Researcher: The target is a type II toxin-antitoxin system RelE/ParE family toxin from bacteria.

Target sequence: MDEEQADDEKPLRFVGSSREALRDFPESARKDAGIELYMVQKGEQPTDFKYMKSVGSGVYEIRVRGEDSDQYRVMYIAKHDEAVFVLHAFQKTSQETEQKDIDLARDRLKAVEEHVRQEQRAR

Starting nanobody, numbered sequentially along the chain: DVQLVESGGGLVQPGGSLRLSCAASESISSRNAMAWYRQGPGEQRELVAVILSKGSTYYADSVKGRFTISRDNAKNMVYLLMSNLRPEDTAVYYCNRLRPDPWGQGTQVTVSS

The two are predicted to dock like this:
Amino acid sequence: MDEEQADDEKPLRFVGSSREALRDFPESARKDAGIELYMVQKGEQPTDFKYMKSVGSGVYEIRVRGEDSDQYRVMYIAKHDEAVFVLHAFQKTSQETEQKDIDLARDRLKAVEEHVRQEQRAR
Amino acid sequence: DVQLVESGGGLVQPGGSLRLSCAASESISSRNAMAWYRQGPGEQRELVAVILSKGSTYYADSVKGRFTISRDNAKNMVYLLMSNLRPEDTAVYYCNRLRPDPWGQGTQVTVSS
């Protein structure tokens, strides 16, 4: 039984339809993204990532390459103690992240931050 | 720059064991997740095992329960203990960081009777 130190692993929570979007990645990209998210859950940095200042404080983007060099992205925030929150998963079709993806991630970030505020009050 | 040197491969019978070694510079191995990959004849290179900087491990389904990755940060070594080897484990094995880096020469593992 491969037991990890459970105190170091944050749960993974998916915001909106982000879980379905990640599951729709091709198998190799989905597996790679899963390993990268596992690293984040264990408190380690992903192997290839970008700080997403345009989405918000503490938001990062994992960069994953699929078969035939297709590019995939997973945006997340891990600064909250409760969980690693996956905000958005998508295939990148241009050199720059499109505004629609930034806007969706921003909306989901607002929902996460309101959720966290509510949980802190209930304590 | 920094080199990765794999060793410990060889010819082994099915059911046998081998321990692969990876000598890496401190700048590559310390504080980085390290991994073993393999490439069989006519196949793409595939991930076999990962060890995170804090020691957590991840294994491909095909090797779970048979392979163990470990590291010795004081010696800048990464190991892959392979047990109950099967002919489909025949491959050149490579050590690297998970991020893209130049590959070493690898070490050949051949499982045959």

Modeller: All the structures and binding effects here are computed, not measured.

Researcher: What happens with L52F and S53Y, in the nanobody's CDR2?

Modeller: The modelled interface deteriorates sharply. In the starting design, Leu52 rests against target Tyr38, Met39, Lys42 and Glu44, while Ser53 hydrogen-bonds to Glu44 through backbone and side chain. The variant has no reliable placement on the target, so its contacts cannot explain the loss.

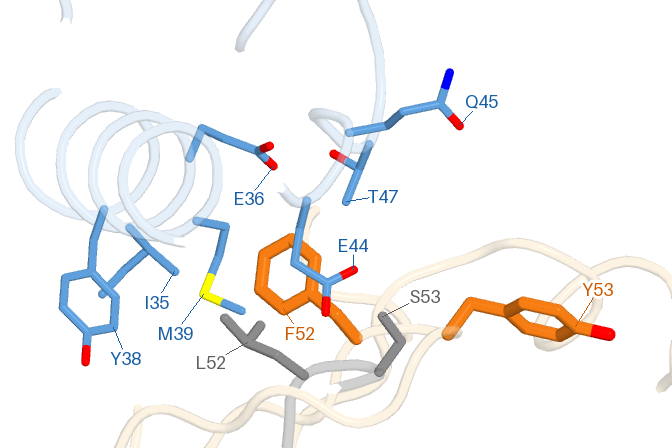
L52F and S53Y near target Tyr38, Met39 and Glu44, with old side chains gray, new ones orange and target residues blue. The close-ups each come from a single predicted structure, whose polar contacts are dashed; the text follows the consensus of the predictions, so the two can differ.

Researcher: What about S56T and Y59R in CDR2, with R99K in CDR3?

Modeller: That combination is predicted to be strongly deleterious. Binder Ser56 and Tyr59 only graze the target, and Arg99 lies against target Thr47. No dependable binding arrangement emerges, and no single substitution can be blamed.

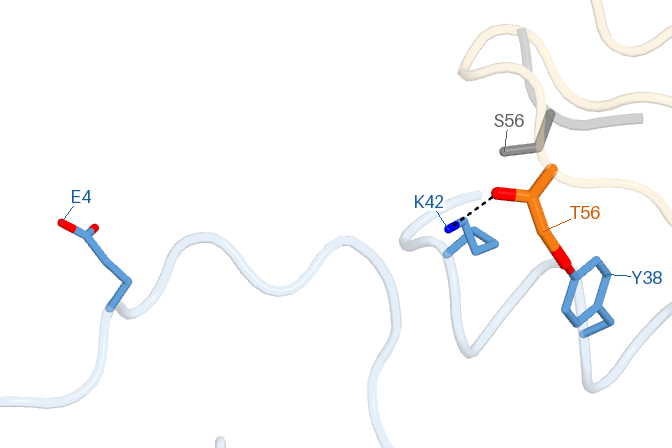
S56T with target Glu4, Tyr38 and Lys42.

Researcher: And S53Y paired with L98F in CDR3?

Modeller: The modelled interface improves, making this the best design so far. Binder Tyr53 keeps the backbone hydrogen bond to target Glu44. Where Leu98 touched target Met39 and Thr47, Phe98 spreads across Asp32, Ile35, Glu36 and Met39, suggesting that a broad ring suits this helical surface. Binder Arg99 also gains a salt bridge to target Glu36 and a hydrogen bond to the Arg63 backbone. The two substitutions share the credit.

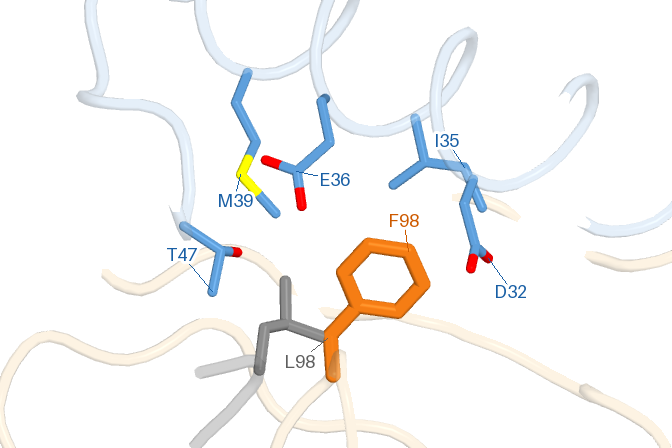
L98F with target Asp32, Ile35, Glu36, Met39 and Thr47.

Researcher: With those carried forward, what does K54D do in CDR2?

Modeller: It is predicted to be highly deleterious. Binder Lys54 lies against target Glu44 and hydrogen-bonds to it through the backbone, whereas the Asp54 variant finds no convincing position. Replacing a positive charge with a negative one beside a glutamate plausibly causes repulsion.

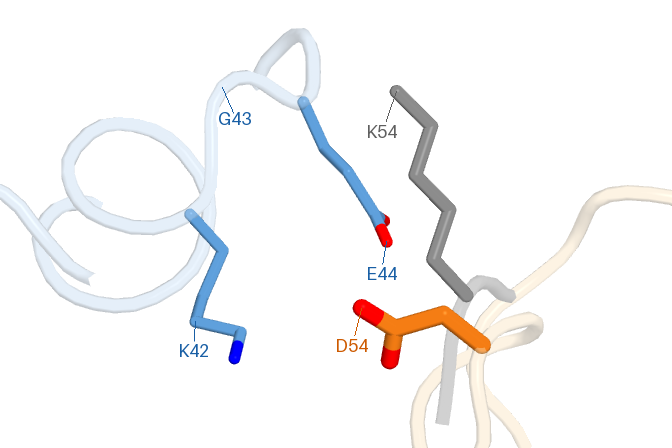
K54D with target Lys42, Gly43 and Glu44.

Researcher: How do L52F, G55F and Y58F fare together in CDR2?

Modeller: They are predicted to be beneficial, and this becomes the best design so far. The nanobody shifts, and Phe52 contacts target Met39, Glu44 and Thr47, leaving Tyr38 and Lys42. Binder Phe58 covers target Tyr38 as well as the Ile35 that Tyr58 touched. Gly55 only brushed Glu44, but Phe55 makes a backbone hydrogen bond to it.

Binder Ser56 now bonds to Glu44 too, and Lys54 to the backbone of target Gly43. That apparently outweighs losing the contacts of binder Ser56 and Thr57 with Tyr38, and of Phe98 with Met39. L52F and S53Y now coexist, so their earlier result seems to depend on the surrounding residues.

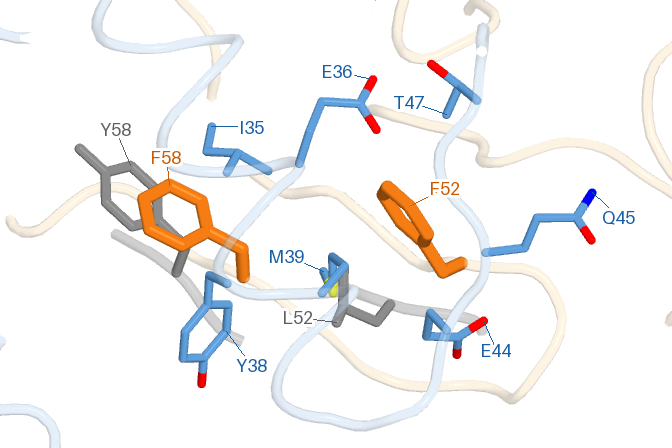
L52F and Y58F with target Ile35, Tyr38, Met39, Glu44 and Thr47.

Researcher: Building on that, what about Y53R, F58W and R99Y?

Modeller: The modelled interface deteriorates substantially. Binder Arg53 only skims the target, as Tyr53 does in this comparison, and Trp58 meets Ile35 and Tyr38 just as Phe58 did. Tyr99 even replaces Arg99's faint contacts with packing against target Asp32 and a hydrogen bond to Glu36. These contacts do not explain the decline.

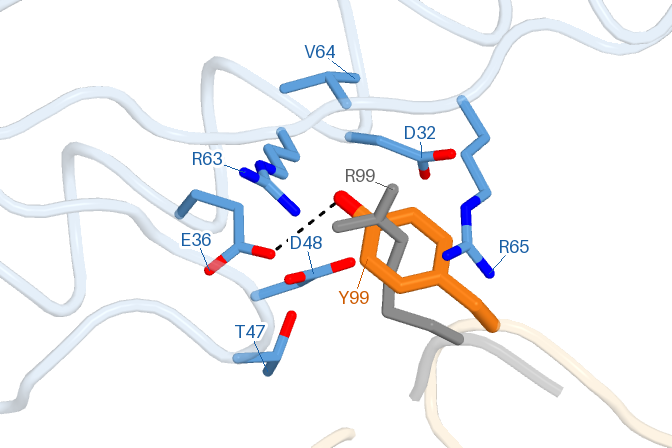
R99Y with target Asp32, Glu36, Thr47 and Arg63.

Researcher: What does P100G do in CDR3?

Modeller: The modelled interface improves, so Gly100 joins the best design so far. Neither proline nor glycine makes lasting contact with the target here, but target Asp32 now packs against binder Arg99 instead of Phe98. Glycine allows backbone angles that proline forbids, so it may let its neighbours settle more favorably.

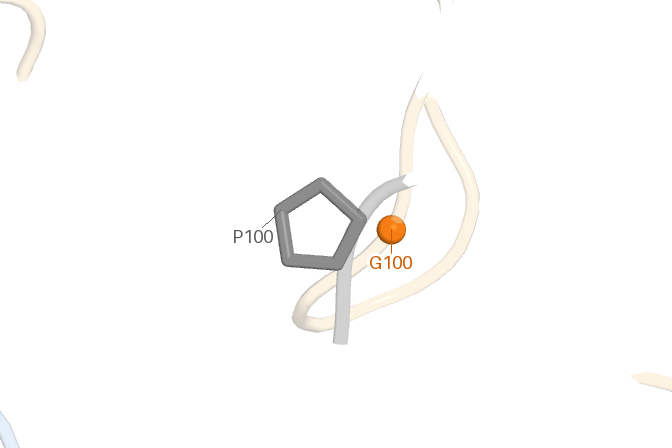
P100G, with no target residue close enough to be drawn.

Researcher: From there, how do Y53F, T57A and R99K compare?

Modeller: They are predicted to be deleterious. Binder Phe53 keeps Tyr53's contacts with target Glu44 and Thr47 but loses Gln45, while Ala57, like Thr57, hardly reaches the target. Lys99 preserves Arg99's packing on Asp32, salt bridge to Glu36 and hydrogen bond to Thr47, but not its bond to the Arg63 backbone. Arginine's branched tip may bridge more partners than lysine can, though that effect is not isolated.

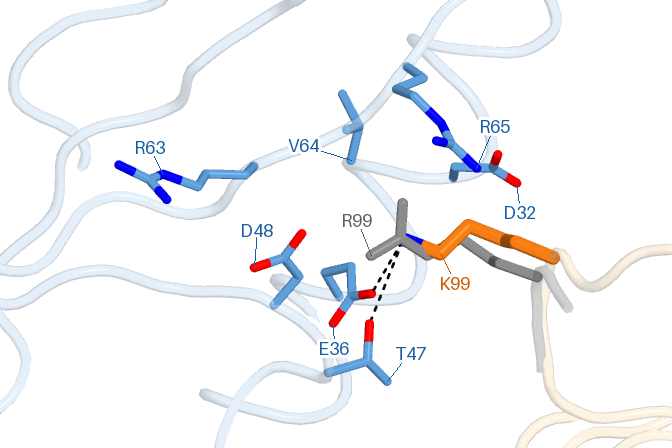
R99K with target Asp32, Glu36, Thr47 and Arg63.

Researcher: And F52L, Y53L and S56D?

Modeller: Here the modelled interface deteriorates greatly, and the nanobody shifts. Its Leu52 sits on target Tyr38 and Met39, abandoning Glu44 and Thr47, and Leu53 loses Tyr53's hold on the target loop. Binder Asp56 gains a hydrogen bond to Tyr38 and a salt bridge to Lys42, but puts a negative charge near Glu44, where serine made hydrogen bonds. Binder Phe55 also loses its bond to Glu44. The new contacts appear to be poor compensation for releasing that glutamate.

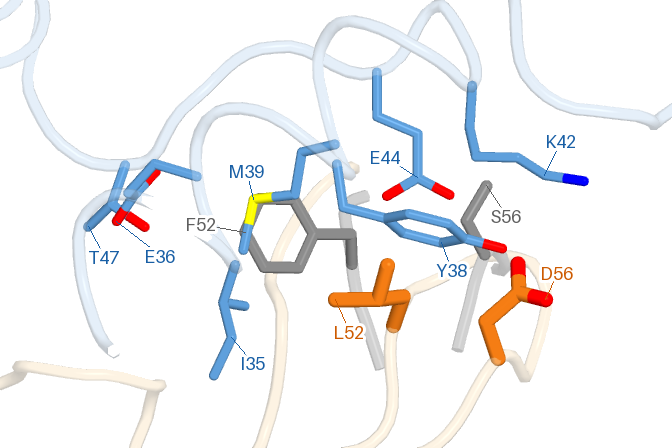
F52L and S56D with target Tyr38, Met39, Lys42 and Glu44.

Researcher: What if F52M, F58V and F98I are combined?

Modeller: The prediction is strongly deleterious, with no trustworthy arrangement of the complex. The binder loses the rings that cover target Met39, Glu44 and Thr47 from position 52, Ile35 and Tyr38 from 58, and Ile35 and Glu36 from 98. The replacements are hydrophobic too, so size and flat shape may matter.

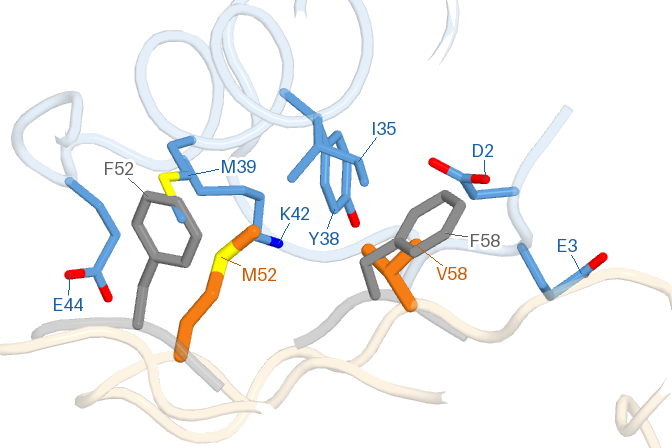
F52M and F58V with target Ile35, Tyr38, Met39 and Glu44.

Researcher: How about V50I, F52H and Y53F, all in CDR2?

Modeller: The modelled interface deteriorates markedly. Binder Ile50 packs against target Met39, which Val50 scarcely reached. His52 hydrogen-bonds to Glu44 and the Gln45 backbone, but gives up Phe52's packing on Met39 and Thr47. Binder Phe53 retains only a glancing contact with Glu44, and the backbone bonds to it from positions 53, 54 and 55 disappear. The new polar contacts seem to come at the expense of the loop's overall fit.

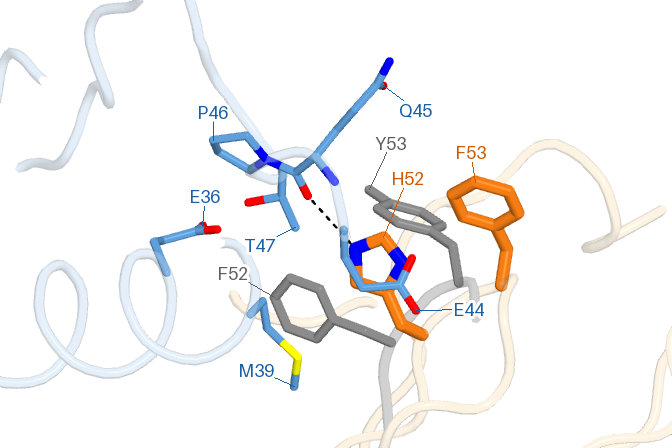
F52H and Y53F with target Met39, Glu44, Gln45 and Thr47.

Researcher: What about A33T in CDR1, with S56Y and R99K?

Modeller: These are predicted to be very deleterious. Binder Thr33 packs on target Met39, where Ala33 merely brushed Thr47. Tyr56 keeps Ser56's contact with Lys42 but loses Glu44, and Lys99 keeps Asp32 and Glu36 without Arg99's bonds to Thr47 and Arg63. As the nanobody shifts, its Phe55 also lets go of Glu44. Losses in either CDR2 or CDR3 could be responsible.

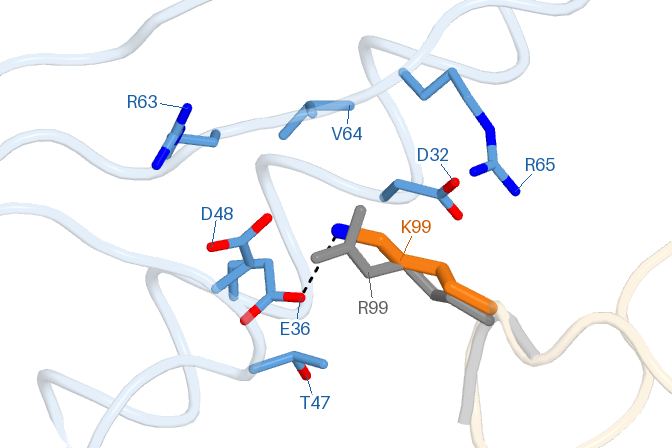
R99K with target Asp32, Glu36, Thr47 and Arg63.

Researcher: And K54Y alone?

Modeller: The modelled interface deteriorates. Binder Tyr54 still lies against target Glu44 and keeps the backbone bond, but Lys54's hydrogen bond to the Gly43 backbone is gone. Taken with K54D, this suggests that a flexible, positive hydrogen-bond donor suits this spot beside the glutamate.

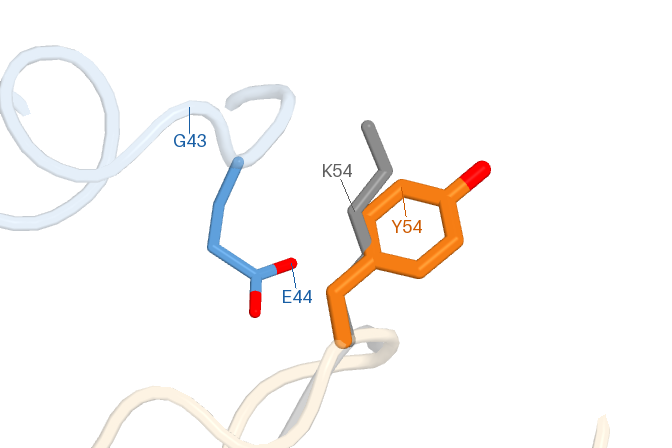
K54Y with target Gly43 and Glu44.

Researcher: What does F52L do by itself?

Modeller: Restoring leucine is predicted to be deleterious. It keeps target Met39 and Glu44 but trades Thr47 for Tyr38 and Lys42. The nanobody shifts, regaining contacts between its Ser56 and Thr57 and target Tyr38, while losing Lys54's bond to Gly43 and the backbone bonds from Phe55 and Ser56 to Glu44. This isolates a contribution from Phe52, which probably positions CDR2 for that network.

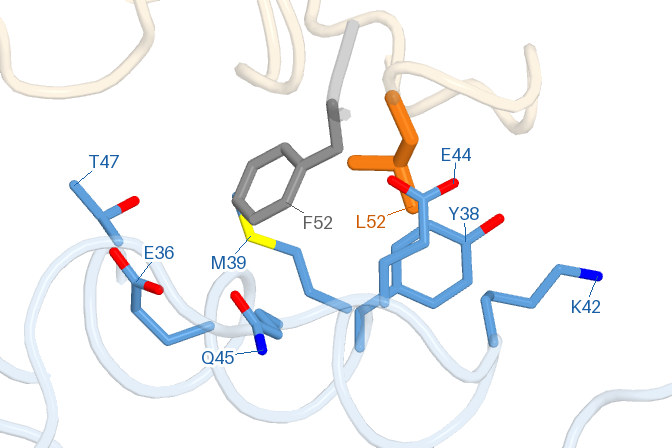
F52L with target Tyr38, Met39, Lys42, Glu44 and Thr47.

Researcher: How do F52Y, K54L and S56D perform?

Modeller: A large deterioration of the modelled interface follows, and the nanobody cannot be placed reliably. Its Phe52, Lys54 and Ser56 all engage target Glu44. Removing the positive charge and adding a negative one nearby could be unfavorable, but the effect of Tyr52's added hydroxyl cannot be separated out.

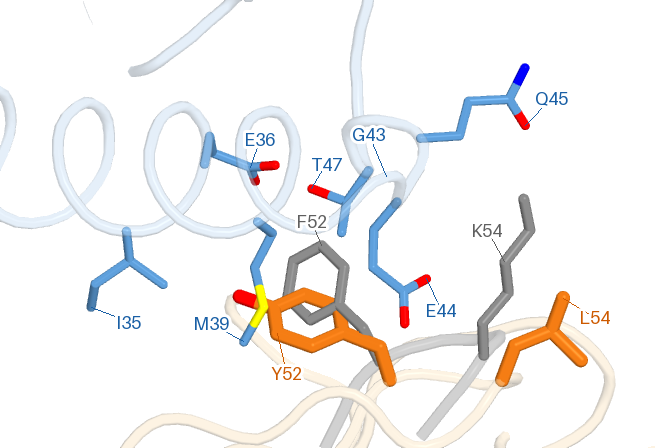
F52Y and K54L laid onto the earlier design's pose, with target Met39, Gly43, Glu44 and Thr47.

Researcher: And S56Y on its own?

Modeller: It is predicted to be strongly deleterious. Binder Tyr56 keeps the contact with target Lys42 and gains a hydrogen bond to Asp8, but loses Ser56's bonds to Glu44. Binder Phe55 releases Glu44 too, Phe52 exchanges Thr47 for Tyr38, and Phe58 loses Tyr38. Serine's short hydroxyl side chain seems to fit Glu44 in a way the bulky ring cannot.

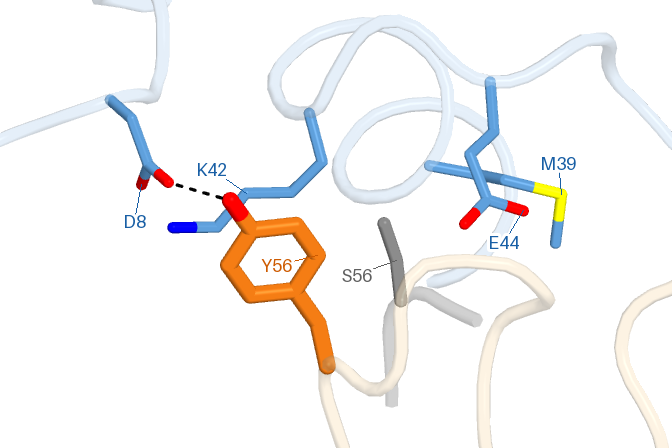
S56Y with target Asp8, Met39, Lys42 and Glu44.

Researcher: Which design is best overall?

Modeller: The one carrying L52F, S53Y, G55F, Y58F, L98F and P100G. Its modelled interface is greatly improved over the start and is predicted with confidence.

Final sequence: DVQLVESGGGLVQPGGSLRLSCAASESISSRNAMAWYRQGPGEQRELVAVIFYKFSTFYADSVKGRFTISRDNAKNMVYLLMSNLRPEDTAVYYCNRFRGDPWGQGTQVTVSS

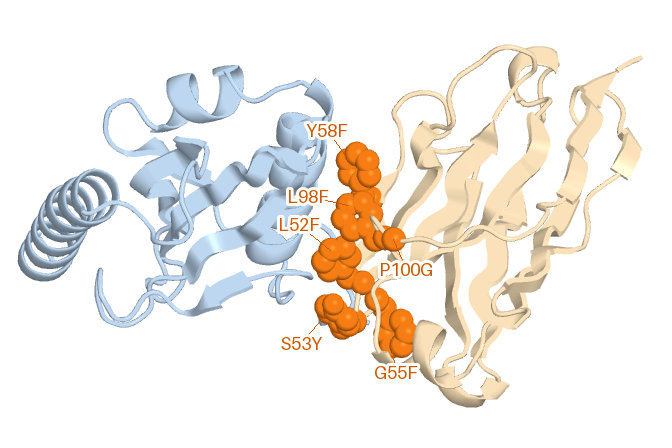
The whole final complex, with the target pale blue, the binder pale orange and side chains that differ from the start as orange spheres.

Researcher: What does this target want from a binder?

Modeller: The predictions favor a CDR2 that grips target Glu44 through backbone hydrogen bonds from positions 53 to 56. Binder Phe52 appears to set that arrangement, Lys54 supplies a positive donor reaching the Gly43 backbone, and Ser56 a small hydroxyl for Glu44. Binder Tyr53 covers Gln45 and Thr47, while Phe55 bonds through its backbone, leaving the value of its ring uncertain.

On the target helix, they favor phenylalanines at binder positions 58 and 98, covering Ile35, Tyr38 and Glu36. Arginine at 99 links target Asp32, Glu36, Thr47 and Arg63, with flexible Gly100 beside it. The preferences at 53, 55, 58, 98 and 99 rest only on combined substitutions.

The predictions disfavor negative charge near Glu44, tyrosine at 54 or 56, smaller replacements for the interface phenylalanines, and new contacts gained at the cost of the hydrogen bonds around Glu44.